# Nanobody substitutions at a Nocardia TetR/AcrR family regulator

The target is a Nocardia protein annotated as containing the C-terminal ligand-binding domain of a TetR/AcrR family transcriptional regulator. The site lies on helices rich in alanine, valine and leucine, together with adjoining loops, and also includes aromatic and charged residues.

Target sequence, which may represent only part of the protein: MVYRDVGHAGFHFDAVAKVARVSRDALYRRYASSDALLLAALEYARWPVFRYESDRSLRVQLTDFATNVYHYFSSVDGSAHLRLHVEANRIPEVFREYRQRLLEPQLVAIIQAVDAHARAEGMHDLDAGELMLTLSGAVMMRALVDQDTNNASLDPIMVDNLIEGALRGATFRR

Starting nanobody (VHH), 113 residues: QVQLQESGGGLVQAGGSLRLSCAASGNIFGIVVMGWYRQAPGKEREFVAAIILPDITNYADSVKGRFTISRDNAKNTVYLQMNSLKPEDTAVYYCASELYDYWGQGTQVTVSS

Co-folded model of the target and the binder:
């Protein structure tokens, strides 16, 4: 049981075929592997998004984004999503398709939205890419560390500290 | 946490049609494989239909050709289109993500002769 809850094991063809009352052959006619099924499911996932919203500050948007990242990667779906990155070298063709079709467009959109907020607030020295890498990475790691901890939740004070540190780190100095 | 909510049940004449909806709250991975089940009074719950992303479907023999399962992933909703209904189709219908043991509360379908 524990091994099946780590990564994409929940999309194991035997389990999916059993509950749907279909043969494994029916799955293989559509999907070359359980990893391909995971990729198809990720196309329908409600990924954390960051949008430009002219009536909200960058700080508020970053707080909401960090909270959404934590909850997503604390979920079964987010855990399976993260394990795709861990197993990338074992499934290079699937990971390349995932990166090209799903990951890269999302990263571009996030960076563009952060840049729009930065321009609107006069923050011309902010490296949006570094900011979002730092913030997302810290929050994703927190979600990973909190696995198997009952009632784990994101501390608002910790989120504020992470955002403050990420903003300082991503701001160019003269 | 996934929560499932059925709707669209009701009373219909034999030969009629109904469309059941199952709205899921939560993330899409919990509904990679979704199913419809039914339970008539005094009988055990039985399998009706299942769908695996995006369109791999399976049906119980008793409904094959009359019922169609489908999904709208933008709305996180799974549908059961029931045509040519028979009195034998009278039951409480449940949607489920059986892989994760999530079940809806059920919706009553009654087919009068």
């Amino acid at each position: 049981m524990v091994y099946r809850d780590v990564g994409h094991a929940g999309f194991h063809f035997d389990a999916v075929a059993k509950v749907a009352r279909v043969s494994r052959d029916a799955l293989y006619r559509r999907y070359a592997s359980s990893d391909a099924l995971l990729l198809a499911a990720l196309e329908y996932a409600r990924w954390p998004v960051f949008r430009y919203e002219s009536d909200r500050s960058l700080r508020v948007q970053l707080t909401d984004f960090a909270t959404n990242v934590y909850h997503y990667f604390s979920s079964v779906d987010g855990s399976a999503h993260l394990r795709l990155h861990v197993e990338a070298n074992r499934i290079p063709e699937v990971f390349r398709e995932y990166r090209q079709r799903l990951l890269e467009p999302q990263l571009v959109a996030i960076i563009q939205a952060v840049d729009a907020h930065a321009r609107a607030e006069g923050m011309h020295d902010l490296d949006a890419g570094e900011l979002m890498l730092t913030l997302s990475g810290a929050v994703m790691m927190r979600a990973l560390v909190d696995q198997d901890t009952n009632n784990a939740s994101l501390d608002p004070i910790m989120v504020d500290n992470l955002i403050e540190g990420a903003l300082r780190g991503a701001t160019f100095r003269r | 946490q996934v929560q499932l909510q059925e709707s669209g049940g009701g009373l219909v004449q034999a030969g009629g049609s109904l469309r059941l909806s199952c709205a899921a709250s939560g993330n899409i991975f919990g509904i990679v494989v979704m199913g419809w089940y039914r339970q008539a009074p005094g009988k055990e719950r039985e399998f009706v239909a299942a769908i695996i992303l995006p369109d791999i479907t399976n049906y119980a023999d008793s409904v094959k050709g009359r019922f169609t399962i489908s999904r709208d992933n933008a709305k996180n909703t799974v549908y059961l289109q029931m045509n040519s209904l028979k009195p034998e189709d009278t039951a409480v219908y449940y949607c489920a993500s059986e892989l994760y043991d999530y079940w809806g509360q059920g919706t009553q379908v009654t087919v009068s002769s």

All structures and binding outcomes here are predictions, with no experimental measurements behind them. Each step ranks a variant against the incumbent, the best design so far, from which it is made. Numbering is sequential along each chain and follows no antibody scheme.

## Step 1: Leu53Arg

With Leu53Arg in CDR2, the nanobody is predicted to bind far more weakly than the starting design. Binder Leu53 rests against target Ala40, Ala41 and Tyr44, and its backbone hydrogen-bonds to target Tyr31. The variant cannot be placed reliably, so its contacts are unknown, but a charged guanidinium group probably suits this largely nonpolar patch poorly.

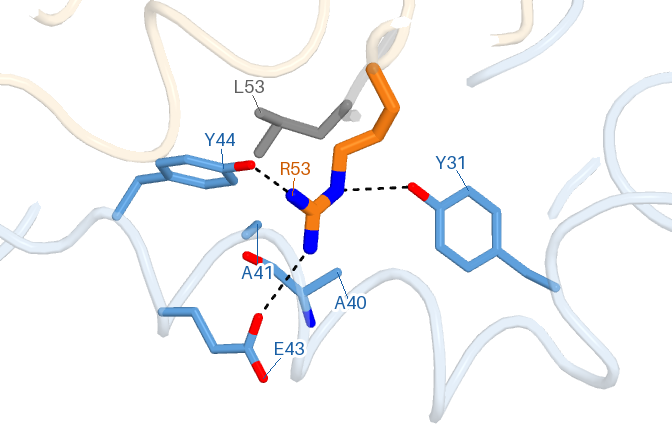
Leu53Arg, with the old side chain in gray, the new one in orange, and target Tyr31, Ala40, Ala41, Glu43 and Tyr44 in blue. Throughout, dashed lines are the polar contacts of just the one model drawn; the text counts only contacts that most of the models share.

## Step 2: Ile52Tyr

Predicted affinity is much lower for Ile52Tyr, also in CDR2. The binder's isoleucine fits against an aliphatic cluster of target Val16, Ala20 and Leu27. No dependable binding arrangement emerges with tyrosine, whose rigid ring and polar hydroxyl may be hard to accommodate there.

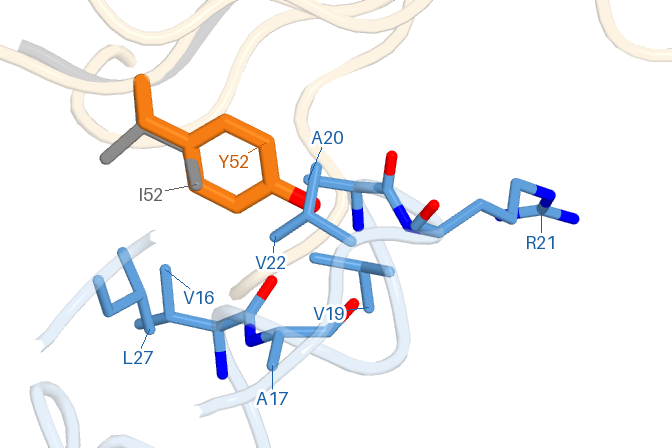
Ile52Tyr superimposed on the earlier design's pose, near target Val16, Ala20, Val22 and Leu27.

## Step 3: Ile52Asn

Ile52Asn makes the modelled interface deteriorate sharply. The variant's position on the target is uncertain. Asparagine is close to isoleucine in size, so bulk alone is unlikely to explain both results at this position. Target Val16, Ala20 and Leu27 offer an amide no side-chain hydrogen bonds, and they appear to favor a hydrocarbon partner of matching shape.

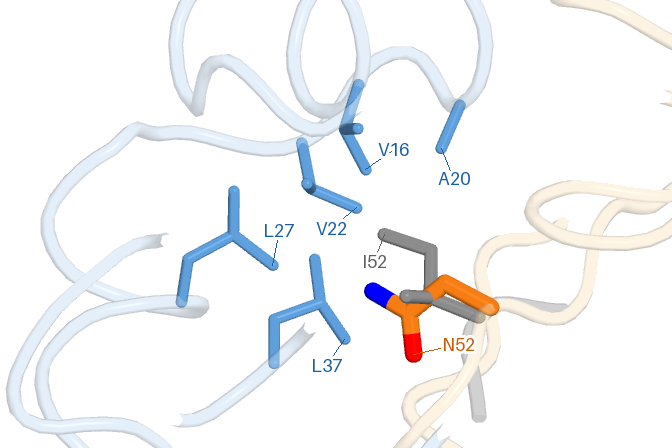
Ile52Asn overlaid on the earlier design's pose, with target Val16, Ala20, Leu27 and Leu37.

## Step 4: Ile56Arg

The CDR2 variant Ile56Arg is predicted to bind much more weakly. In the incumbent, binder Ile56 lies against target Leu27 and Arg30. The arginine variant yields no trustworthy complex. It plausibly gives up compact nonpolar packing while bringing a positive charge close to that of target Arg30.

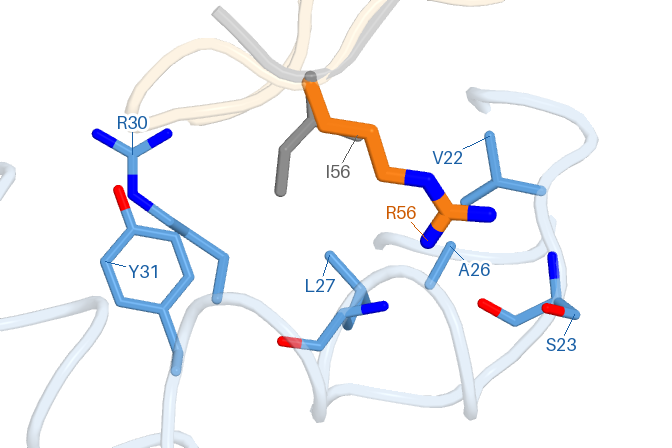
Ile56Arg placed on the earlier design's pose, beside target Ala26, Leu27, Arg30 and Tyr31.

## Step 5: Glu98Leu

The modelled interface improves with Glu98Leu in CDR3, and this variant becomes the incumbent. Binder Glu98 touches target Val19 and forms a salt bridge with target Arg21. Leucine keeps the valine contact and loses the salt bridge, while Arg21 gains a hydrogen bond from Tyr37 of the binder framework. Binder Ile28 also reaches target Ala41, and binder Val33 reaches target Val16, although binder Asn58 loses its hydrogen bond to the backbone of target Ala20.

One reading is that leucine is easier than a carboxylate to bury beside a valine, especially when the arginine finds another polar partner.

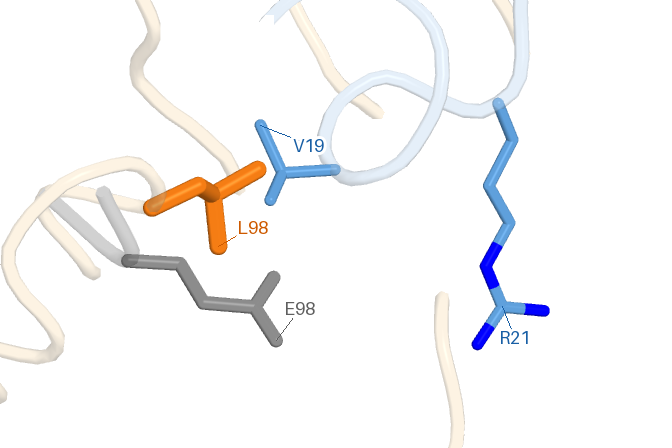
Glu98Leu next to target Val19 and Arg21.

## Step 6: Ile56Asp

Adding Ile56Asp to the new incumbent leaves predicted affinity far lower. Binder Ile56 here contacts target Leu27, Arg30 and Tyr31, whereas the aspartate variant has no well-defined placement. An acid could in principle pair with Arg30, but the poor results with both charges suggest that the nonpolar surface of isoleucine matters more.

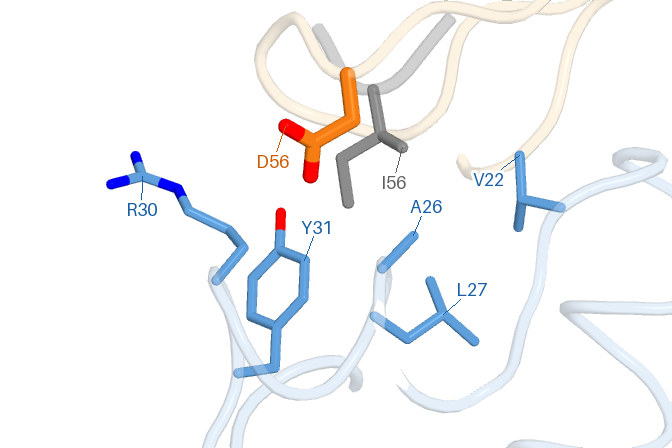
Ile56Asp among target Val22, Ala26, Leu27, Arg30 and Tyr31.

## Step 7: Val33Tyr

Val33Tyr in CDR1 causes a large deterioration of the modelled interface. Binder Val33 sits on a helical face formed by target Val16, Val19 and Ala20. A small branched side chain allows a close approach that tyrosine may obstruct, although the variant's geometry is too uncertain to confirm a clash.

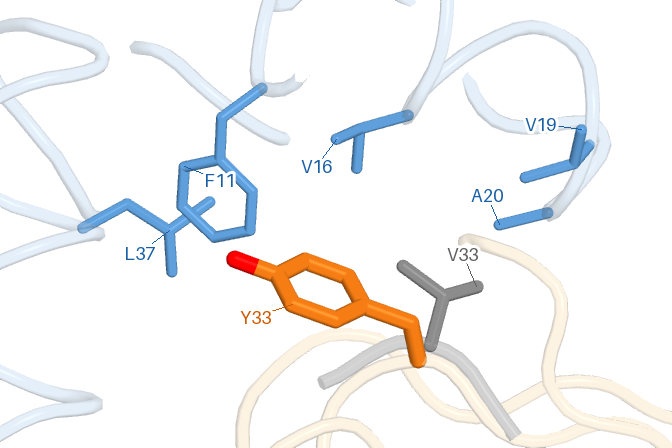
Val33Tyr superimposed on the earlier design's pose, with target Phe11, Val16, Val19, Ala20 and Leu37.

## Step 8: Leu53Trp

Predicted affinity is essentially unchanged by Leu53Trp, so the incumbent keeps leucine. Tryptophan preserves the backbone hydrogen bond to target Tyr31 and the packing against target Ala41 and Tyr44. It also contacts target Ala40 and hydrogen-bonds to that residue's backbone, while binder Ile56 loses touch with target Leu27. The position seems to have room for a large hydrophobic ring, but the added contacts bring no net benefit.

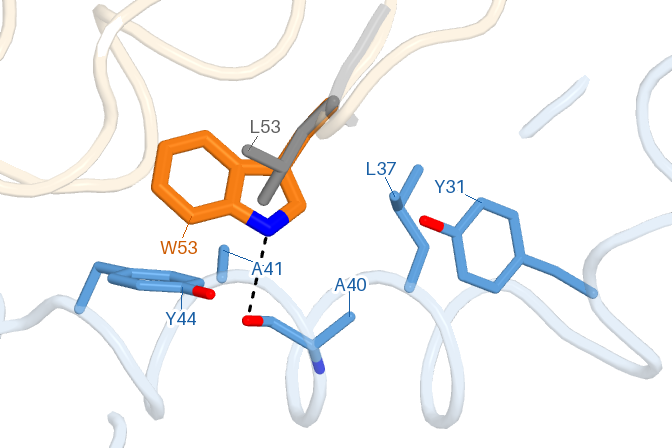
Leu53Trp with target Tyr31, Leu37, Ala40, Ala41 and Tyr44.

## Step 9: Leu53Thr

The Leu53Thr variant is predicted to bind far more weakly. No reliable complex is available to compare with leucine's packing against target Ala41 and Tyr44. Because tryptophan is tolerated, a reasonable inference is that threonine is too short and polar to cover this surface.

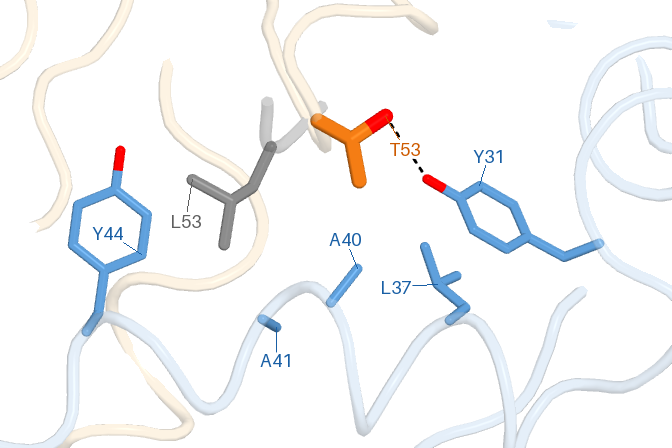
Leu53Thr facing target Tyr31, Ala40, Ala41 and Tyr44.

## Step 10: Gly30Ala

With Gly30Ala in CDR1, the nanobody is predicted to bind more tightly, and the substitution is carried forward alongside Glu98Leu. Glycine makes no consistent contact with the target, and alanine only grazes target Val6. Elsewhere, binder Asn58 regains its hydrogen bond to the backbone of target Ala20, and binder Ile56 loses contact with target Leu27.

These small shifts do not clearly explain the gain. Alanine restricts the backbone more than glycine does, so it may steady the loop that presents binder Ile28 and Phe29.

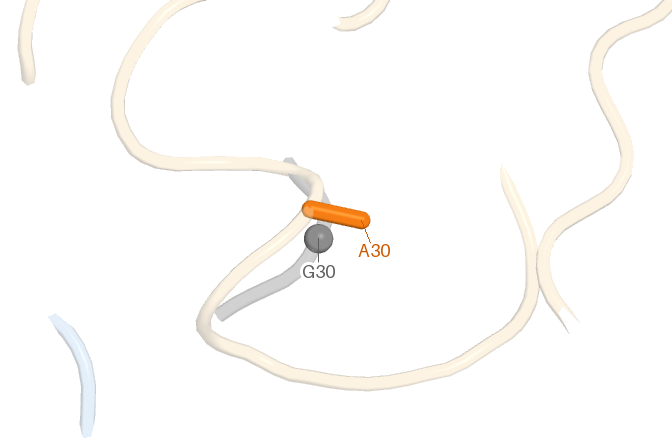
Gly30Ala, with no target residue near enough to be drawn.

## Step 11: Phe29His

Predicted affinity is lower when Phe29His is introduced into CDR1. In the incumbent, binder Phe29 lies among target Gly7, His8, Phe11, Leu38, Val76 and Ala80. Histidine retains only Phe11 and Val76. Binder Asn27 also loses target Val76, and binder Tyr100 loses its contact with target Asp5 and its hydrogen bond to the Gly7 backbone, although binder Ile56 recovers target Leu27. The smaller, more polar ring probably fills this mostly hydrophobic pocket less well.

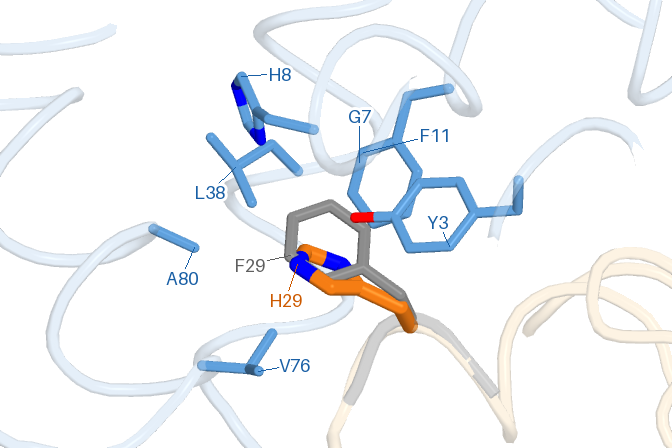
Phe29His amid target Gly7, His8, Phe11, Leu38, Val76 and Ala80.

## Step 12: Ile56Asp

Ile56Asp, now on the Gly30Ala/Glu98Leu background, is predicted to bind more weakly than the incumbent. Binder Ile56 here contacts only target Arg30. Aspartate keeps that contact and adds a salt bridge to the same arginine. The ion pair may fail to repay the cost of stripping water from the carboxylate, which fits the earlier preference for isoleucine over charged residues.

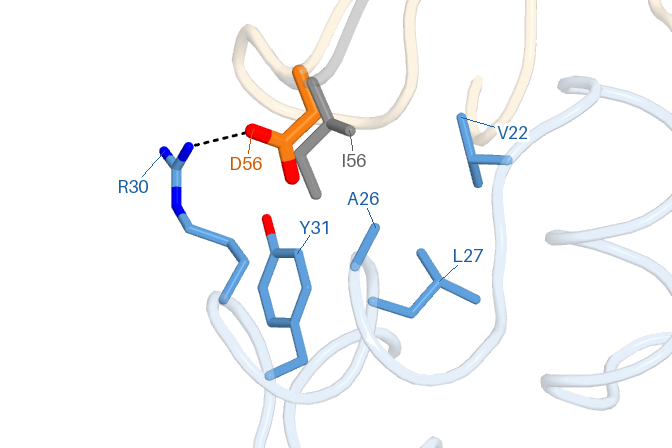
Ile56Asp alongside target Ala26, Leu27, Arg30 and Tyr31.

## Step 13: Leu99Lys

The modelled interface deteriorates greatly with Leu99Lys in CDR3. Binder Leu99 covers target Ala15, Val16 and Val19. Lysine leaves that patch, instead touching target Gly10 and hydrogen-bonding to the backbone of target Asp5. In CDR1, Asn27 loses target Val76, and Phe29 loses target Gly7 and His8. The new polar contact appears to be a poor exchange for hydrophobic coverage of the helix.

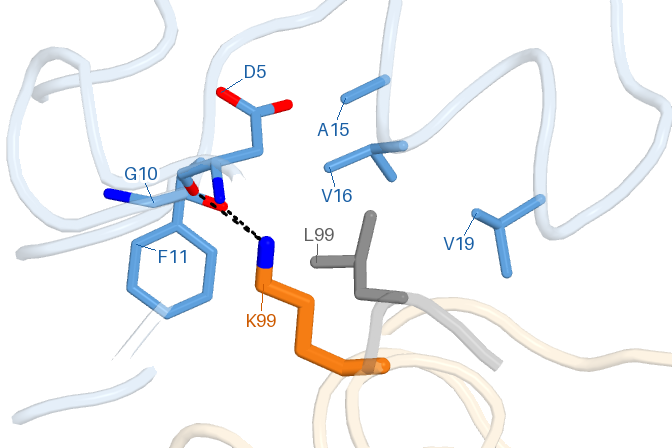
Leu99Lys with target Asp5, Gly10, Ala15, Val16 and Val19.

## Step 14: Asp101Gln

Asp101Gln in CDR3 leaves predicted affinity about level and is not retained. The salt bridge from binder Asp101 to target Arg4 gives way to a glutamine contact with target Met1, and binder Tyr102 gains packing against target Tyr3. These changes may offset each other, or contacts at the target's N-terminal tip may contribute little.

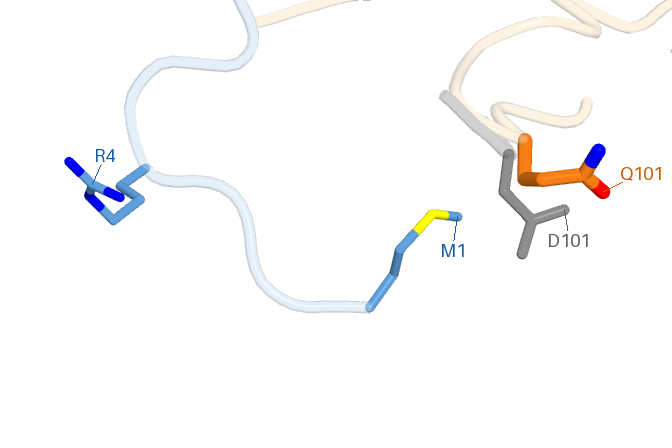
Asp101Gln near target Met1 and Arg4.

## Step 15: Thr57Ser

The modelled interface is comparable after Thr57Ser in CDR2, and the incumbent stands. Binder Thr57 only brushes target Val22, and serine has no persistent target contact. Binder Asp101 picks up target Met1, while binder Asn58 loses its hydrogen bond to the backbone of target Ala20. The methyl group that distinguishes threonine from serine seems to matter little at this peripheral position.

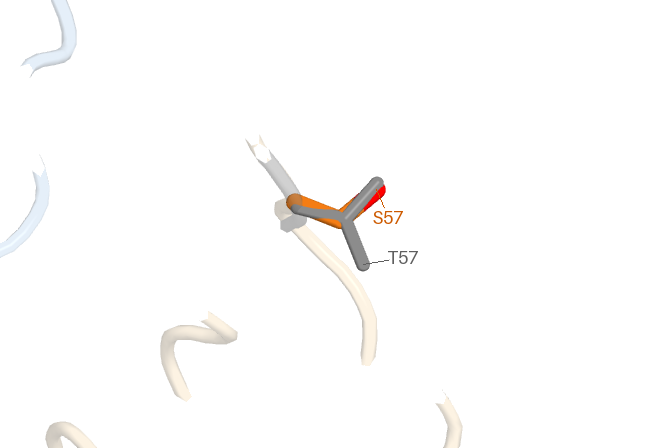
Thr57Ser, with no target residue within drawing range.

## Step 16: Asn27Tyr

Asn27Tyr in CDR1 lowers predicted affinity. Binder Asn27 contacts target Val76, and tyrosine extends this to target Ser75 and Asp77. Its neighbors change partners: binder Ile28 exchanges target Ala41 and Leu42 for Tyr44, while binder Phe29 gains target Ala41 and Leu42 and loses Gly7. The larger side chain may win its own contacts at the cost of seating the rest of the loop less favorably.

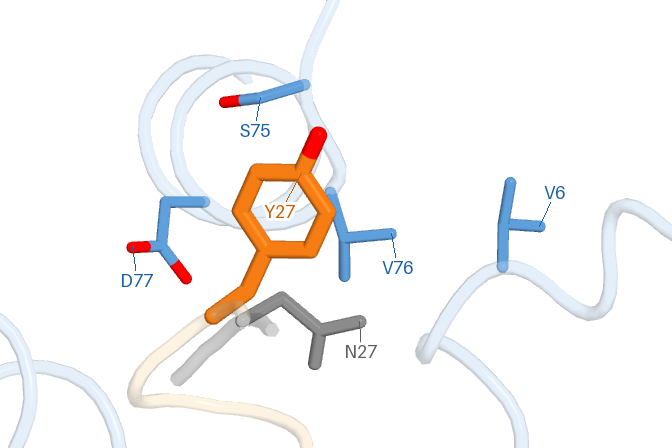
Asn27Tyr beside target Val6, Ser75, Val76 and Asp77.

## Step 17: Leu53Thr

On the Gly30Ala/Glu98Leu background, Leu53Thr gives much lower predicted affinity. Threonine keeps the backbone hydrogen bond to target Tyr31 and the contacts with target Ala41 and Tyr44, but no longer reaches Ala40. Binder Ile28 loses target Ala41, and binder Phe29 loses target Phe11 and Val76. New contacts from binder Pro54 to target Tyr44 and from binder Leu99 to target Phe11 do not compensate. Hydrophobic bulk at binder position 53 may therefore help to seat CDR1 as well as CDR2.

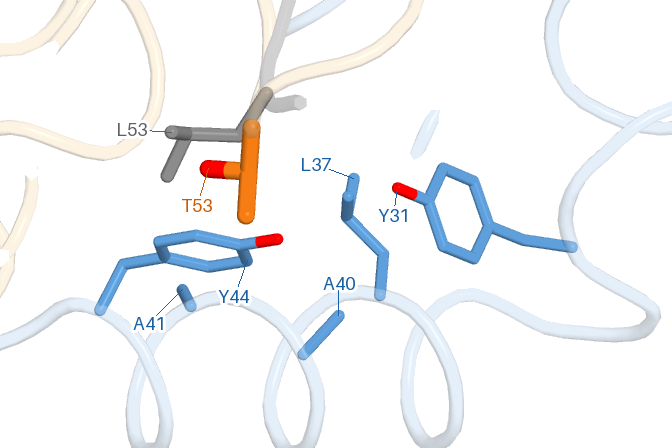
Leu53Thr against target Tyr31, Leu37, Ala40, Ala41 and Tyr44.

## Step 18: Phe29Gln

The nanobody carrying Phe29Gln is predicted to bind more weakly. Of phenylalanine's target partners, glutamine keeps only Phe11, and it adds Tyr3. Binder Tyr100 again loses its interactions with target Asp5 and Gly7, and binder Asn58 loses its hydrogen bond to target Ala20. As with histidine, a more polar residue seems unable to replace the phenyl ring between the target's N-terminal loop and its helices.

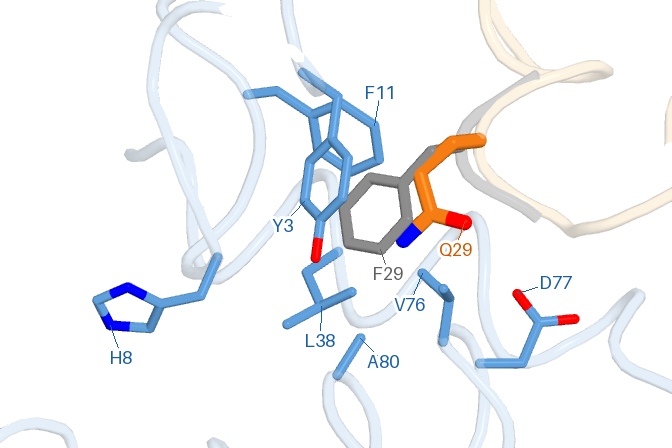
Phe29Gln among target Tyr3, His8, Phe11, Leu38, Val76 and Ala80.

## The Gly30Ala/Glu98Leu complex

The highest-ranked design in the series carries Gly30Ala/Glu98Leu. It is predicted to bind far more tightly than the starting nanobody, although confidence in its modelled interface is only moderate.

Final sequence: QVQLQESGGGLVQAGGSLRLSCAASGNIFAIVVMGWYRQAPGKEREFVAAIILPDITNYADSVKGRFTISRDNAKNTVYLQMNSLKPEDTAVYYCASLLYDYWGQGTQVTVSS

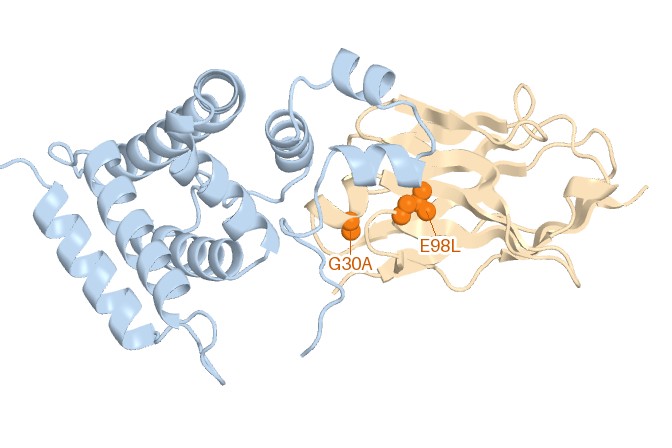
The whole final complex, with the target in pale blue, the binder in pale orange and the Gly30Ala/Glu98Leu side chains as orange spheres.

## What the target wants from a binder

The predictions favor hydrophobic side chains from every CDR, each sized to its patch. Binder Val33, Ile52 and Leu99 meet the target helix around Val16, where aliphatic residues fare best, and leucine is preferred to glutamate at binder position 98 nearby. Binder position 53 suits a substantial hydrophobic residue, leucine or tryptophan, against target Ala41 and Tyr44. Among the residues tried, phenylalanine is favored at binder position 29 and isoleucine at 56. Alanine is preferred to glycine at binder position 30, possibly for loop stability, while positions 57 and 101 tolerate serine and glutamine, respectively.

Polar interactions accompany this core in the model, including binder Tyr37 with target Arg21 and binder Asp55 with target Arg30, although neither binder residue is varied. The predictions argue against tyrosine at binder positions 27, 33 and 52, smaller or similarly sized polar residues at 29, 52 and 53, and charge at 53, 56, 98 and 99. On this surface, they do not favor giving up well-fitted nonpolar packing for an extra salt bridge or hydrogen bond.